# A helical minibinder at the surface of a CID domain-containing protein

A tryptophan presents its broad indole ring at one end of the binding site on the target, a CID domain-containing protein from Mesangiospermae. The rest of the site is largely helical and mixes nonpolar side chains with charged ones. The binder has 70 residues and meets this surface with two helices. All structures and binding effects here are computed estimates that only experiments could confirm.

Target sequence: MSNEVFDGPALAEKLSKLNNSQQSIESLSRWCISCRKKAKPIVETWDKFFNSSQREQRISFLYLANDILQNSRRKGSEFVNEFWKVLPGALKLVYENGDEHGKKVATRLVGSLLFCQLPSPSSCLYTSD

Starting binder sequence: NELKELKRKLPKYMSQFFEIMEELQKLRKELEERGVPDEEKIEEEFREAMKKAKELFKKIEEVEKELDLQ

In the starting model, binder helix 1 runs from target Y95 past P88 to the tryptophan, W84, while helix 2 lies along target T107, V110, L114 and F115. Each trial makes two edits to the binder and is compared with the template, the best design up to that point.

## Helix 1 and the nonpolar face

In trial 1, with M21W and K54F introduced, the predicted affinity for the target falls sharply. Binder M21, in helix 1, rests against target P88 and L114; tryptophan keeps both and adds W84 and L118. In helix 2, F54 retains the lysine's contact with target F115 but loses Y126, and binder F57 and E64 part from V110 and T107. The added bulk may disturb the seating of helix 2, although neither edit can be blamed alone.

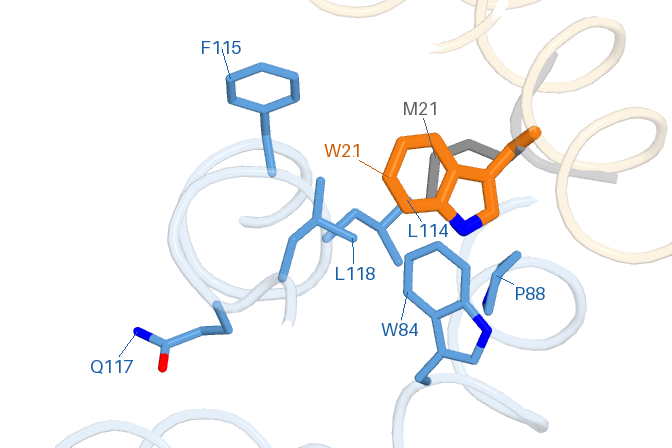
M21W near target W84, P88, L114 and L118, with the old side chain in gray, the new one in orange and target residues in blue. Only one of the repeated predictions is pictured each time, with dashes for its possible hydrogen bonds; the discussion ignores those that don't recur across predictions.

Trial 2 pairs M14N with F17W and appears to hurt modelled binding severely. In the template, binder M14 lies against target Y95 and T107, and F17 covers V110 and L114. The variant cannot be placed reliably, so its contacts are unknown. A short polar amide and an enlarged ring could each fit poorly on this mostly nonpolar surface.

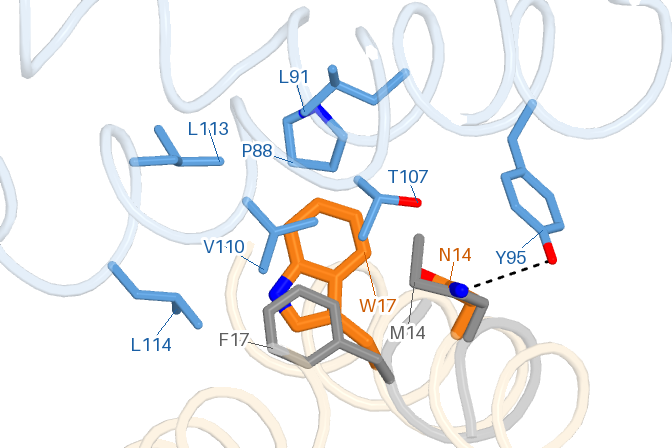
F17W and M14N with target Y95, T107, V110 and L114.

For the binder carrying F17Y and L24W in trial 3, the predicted association is strongly disfavored relative to the template. Y17 keeps target V110 but loses L114. Binder L24, which only grazes W84 and L114, becomes a tryptophan lying against W84, L118 and P119. The binder settles differently, reaching target P121 and S122 while its F57 leaves V110. The new peripheral contacts apparently do not compensate for the altered fit.

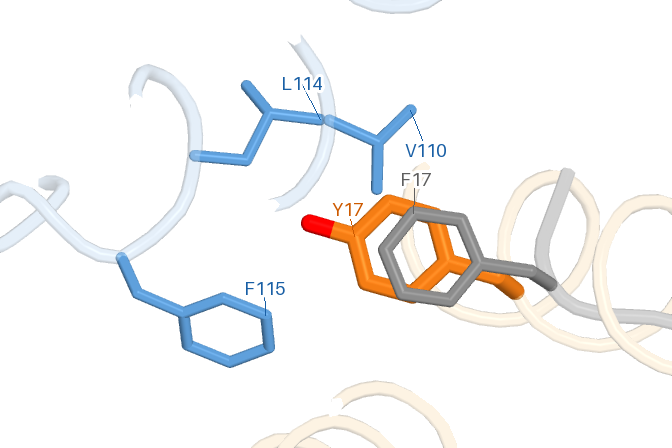
F17Y beside target V110, L114 and F115.

Carrying L10Y and R28W, the binder of trial 4 is predicted to bind far worse than the template. Position 10, early in helix 1, remains marginal, with tyrosine brushing target Y95 and T107. Binder R28 leans on W84, and its replacement spreads over V80, N81, W84 and P119. Binder E32 also gains a salt bridge to target K85, while E64 loses T107. These mostly expanded contacts do not explain the decline.

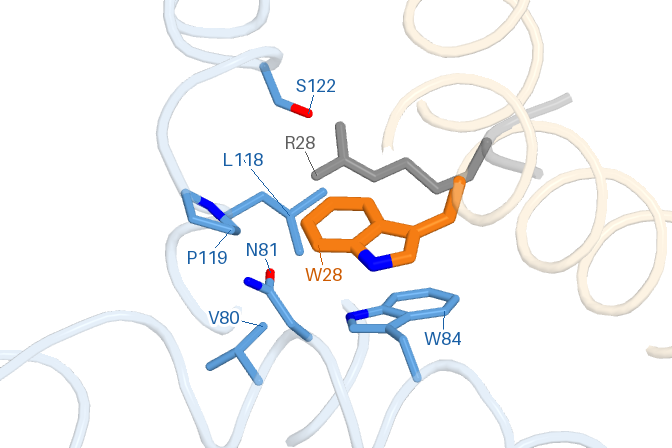
R28W among target V80, N81, W84 and P119.

Once F17Y and E43D are introduced in trial 5, the computed interaction is essentially unaltered. Y17 again loses target L114, but here it both touches V110 and hydrogen-bonds to its backbone. Position 43, in helix 2, has no persistent partner with either acid, and binder K54 and F57 lose F115. Tyrosine can evidently be accommodated at 17, which suggests that L24W, alone or in combination, accounts for the loss in trial 3.

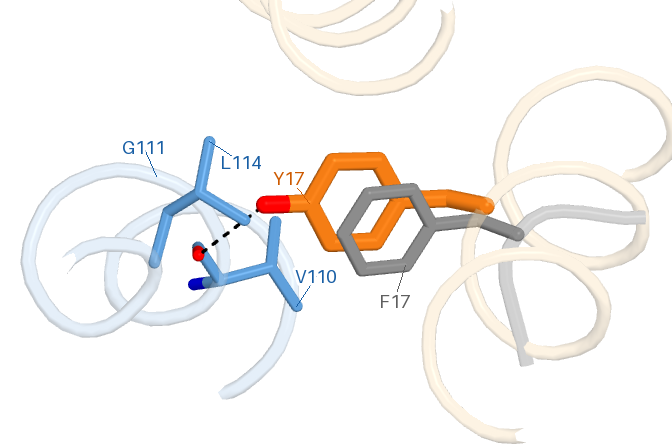
F17Y with target V110, G111 and L114.

## The Y95 patch and the flank around W84

As a variant of the template, F18H with M50F (trial 6) is a much weaker predicted binder. Binder F18 occupies a patch formed by target L91, K92, Y95 and V110, and M50, in helix 2, meets L114 and L118. No dependable bound arrangement emerges for the variant. Histidine is smaller and more polar than phenylalanine and may cover the patch poorly, but this pair does not separate the two effects.

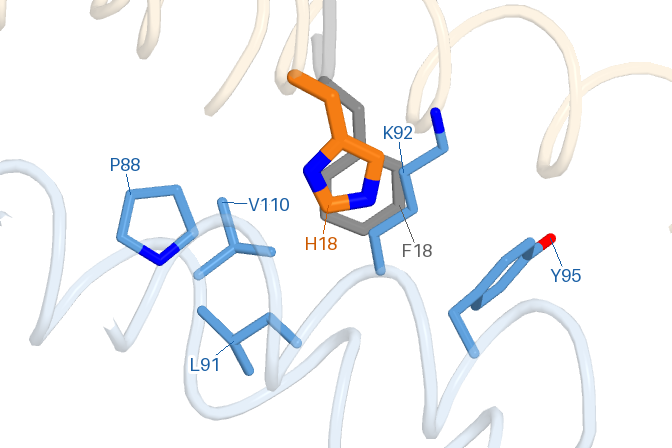
F18H near target L91, K92, Y95 and V110.

In trial 7, with L24E and E32H introduced, the modelled affinity drops steeply. Glutamate gives up the light contact of binder L24 with target W84 and L114. Farther along helix 1, H32 reaches Y126, where the original glutamate had no regular partner. The binder moves, and contact with target L114 passes from its M21 to its F57. A charge beside nonpolar surface is one plausible cost.

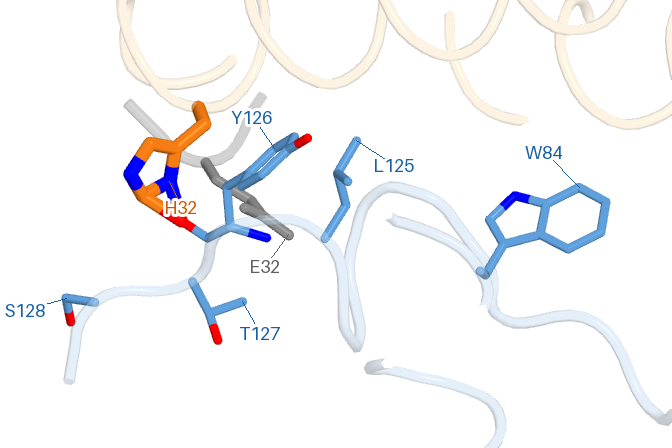
E32H with target W84 and the stretch from L125 to S128.

Trial 8 combines F18E with R28L and seems very damaging to predicted binding. The edits remove the ring that covers target L91 and Y95 and shorten the side chain lying on W84. The variant's position on the target is too uncertain to assign contacts. Burying a carboxylate in the F18 patch would probably be costly, even with target K92 nearby.

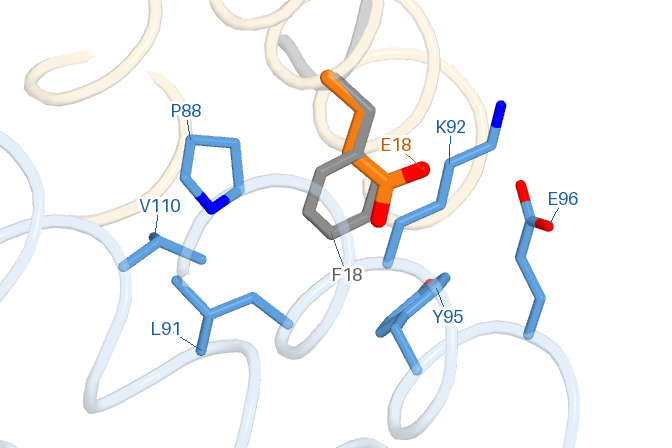
F18E, with the variant laid onto the earlier design's pose, near target L91, K92, Y95 and V110.

For the binder carrying L10A and K54L in trial 9, the computed association is disfavored relative to the template. Alanine at 10 skims target Y95 much as leucine does. L54 loses the lysine's contacts with F115 and Y126, and binder E64 leaves T107. The long aliphatic stem of lysine may reach these rings in a way that branched leucine cannot.

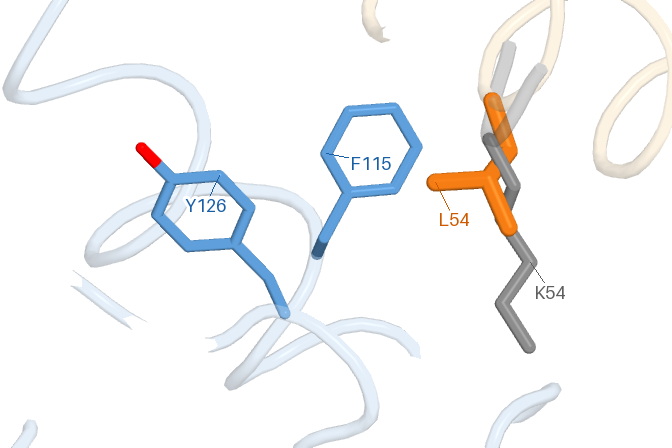
K54L with target F115 and Y126.

Carrying F18Y and E22W, the binder of trial 10 is expected to bind far worse than the template. One edit adds a hydroxyl to the ring in the Y95 patch. The other replaces binder E22, which forms a salt bridge with target K92, with a bulky indole. The model gives no trustworthy placement, so crowding between these neighbors on helix 1 is only a possible explanation.

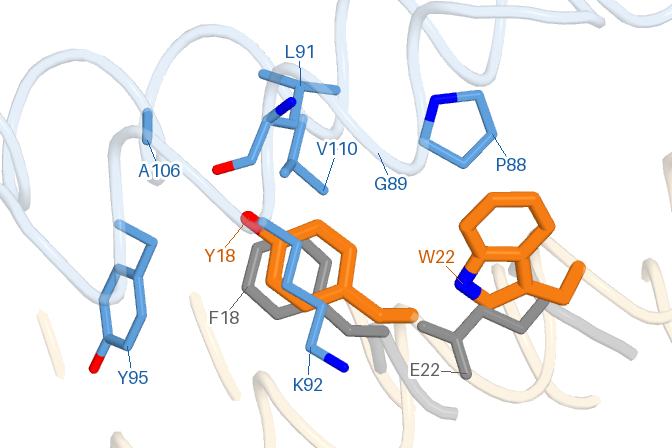
F18Y and E22W near target P88, G89, L91, K92 and Y95.

Once R28V and I60V are introduced in trial 11, the predicted interaction weakens greatly. V28 still touches target W84, and V60, in helix 2, approaches T107 as lightly as the isoleucine does. The binder nevertheless repositions, with its F57 gaining T107 and L114 and its M21 losing L114. Valine's low helix propensity might contribute, but the local contacts offer little explanation.

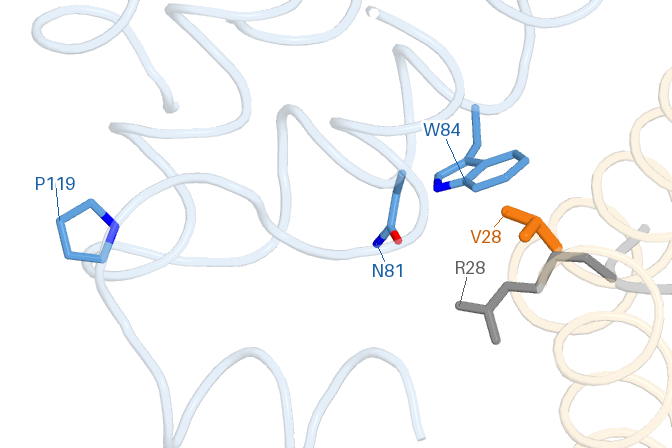
R28V beside target N81, W84 and P119.

## The polar edge near T107 and Y95

As a variant of the template, E64F with D68T (trial 12) is a far weaker binder in the model. Binder E64 and D68, late in helix 2, both form salt bridges with target R108. F64 lies against T107 and R108 but cannot pair with the charge, and T68 makes no lasting contact. Lost charge complementarity is the likely cause.

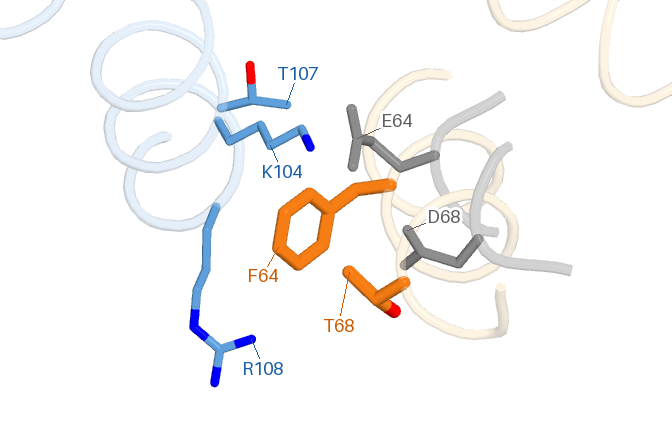
E64F and D68T with target K104, T107 and R108.

In trial 13, with P11D and E39P introduced, the predicted affinity rises. Binder P11 only brushes target Y95, whereas D11 hydrogen-bonds to it, and binder K7 gains a salt bridge to target E100. Position 39 stays clear of the target. Moving proline out of helix 1 and placing one near the start of helix 2, where it is better tolerated, may also help, although the edits are not tested separately. Both are carried forward in the new template.

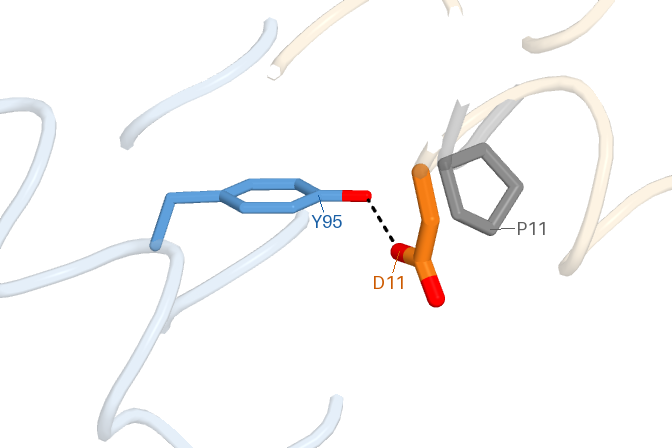
P11D next to target Y95.

## The central face from L91 to L114

Trial 14 pairs F18Y with M50L and appears to hurt computed binding. Y18 keeps the phenylalanine's contacts with target L91, K92 and Y95 and adds a hydrogen bond to the L91 backbone. L50 retains L118 but loses the methionine's contact with L114. The new bond may not repay the burial of a hydroxyl, or the reduced coverage of L114 may dominate.

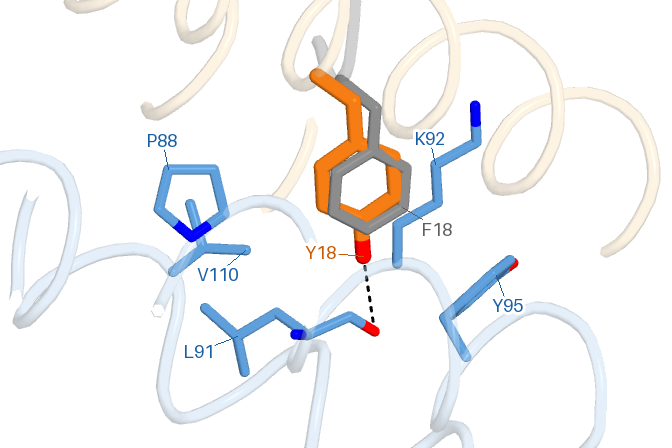
F18Y with target L91, K92, Y95 and V110.

For the binder carrying F17E and F18Q in trial 15, the modelled association is heavily disfavored relative to the template. These adjacent binder rings cover target V110 and L114 on one side and L91, K92 and Y95 on the other. With both made polar, no credible complex is obtained, consistent with the loss of a hydrophobic anchor.

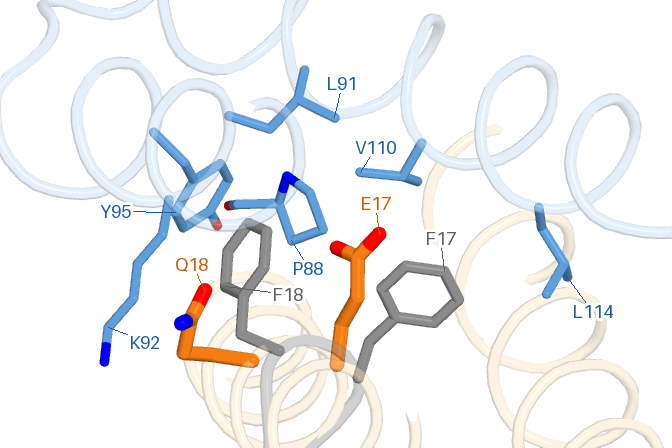
F17E and F18Q, with the variant laid onto the earlier design's pose, near target L91, Y95, V110 and L114.

Carrying K29T and M50F, the binder of trial 16 is predicted to bind like the template, which is retained. Position 29 remains at the fringe of target W84. F50 preserves the methionine's contacts with L114 and L118 and adds F115, while helix 1 picks up L113 and Q117. A ring therefore seems acceptable at 50, pointing toward F18H as the liability in trial 6, although the templates differ.

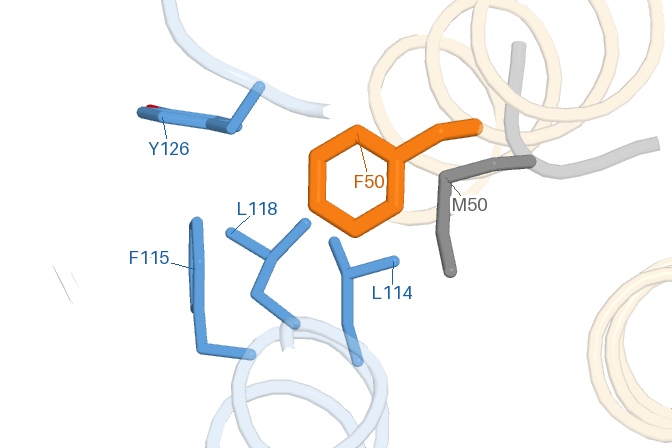
M50F among target L114, F115, L118 and Y126.

Once M21L and E22F are introduced in trial 17, the predicted interaction strengthens. L21 keeps target P88 and exchanges L114 for W84 and V110. F22 gives up the salt bridge to K92 and instead lies across P88, G89 and K92, where glycine's lack of a side chain plausibly leaves room for a flat ring. Binder L24 also settles against W84, and R28 and F46 engage target Q117. Closer nonpolar packing may explain the gain, which belongs to the pair, and both edits are kept.

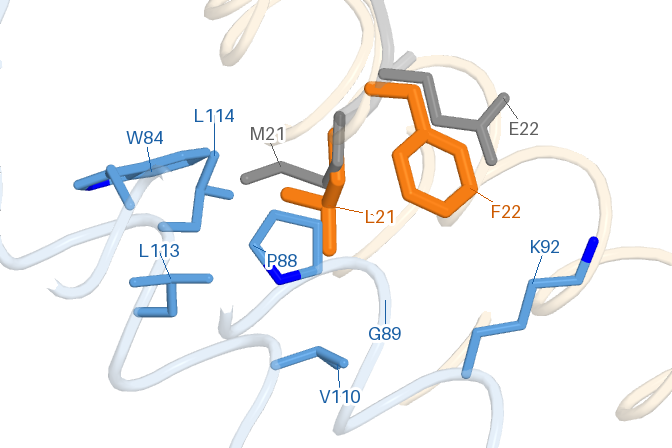
M21L and E22F with target W84, P88, G89, K92 and V110.

## The complete interface

The best design carries P11D, M21L, E22F and E39P. It is predicted to bind far better than the starting design, and its interface is modelled with confidence.

Final binder sequence: NELKELKRKLDKYMSQFFEILFELQKLRKELEERGVPDPEKIEEEFREAMKKAKELFKKIEEVEKELDLQ

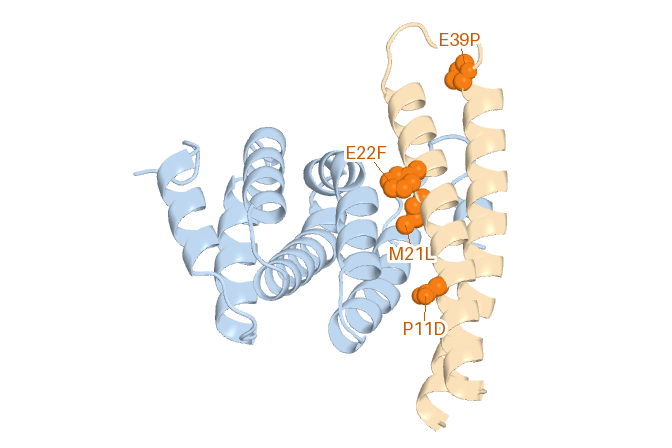
The whole final complex, with the target in pale blue, the binder in pale orange and side chains that differ from the start as orange spheres.

The predictions favor a nonpolar center on binder helix 1: M14 against target Y95, T107 and V110, phenylalanine or possibly tyrosine at 17 over V110, and phenylalanine at 18 in the L91 and Y95 patch. Leucine at 21 with phenylalanine at 22 extends this surface around P88. Helix 2 covers target L114 and F115 with methionine or phenylalanine at 50, the long stem of K54 and the ring of F57.

At the edges, the models favor polar partners. Binder D11 bonds to target Y95, K7 pairs with E100, and Q25 bonds to the backbone of W84 and K85. Binder R28 lies on W84 while bonding to N81 and Q117. Acids at 64 and 68 suit the basic end of the site, where D68 pairs with target K104 in the final model.

The predictions argue against replacing F18, putting a charge at 17 or 24, substituting R28 or removing both acids at 64 and 68. Every variant with an added tryptophan also fares much worse, even where its contacts expand. Because the edits come in pairs, these cautions apply most firmly to the combinations tried.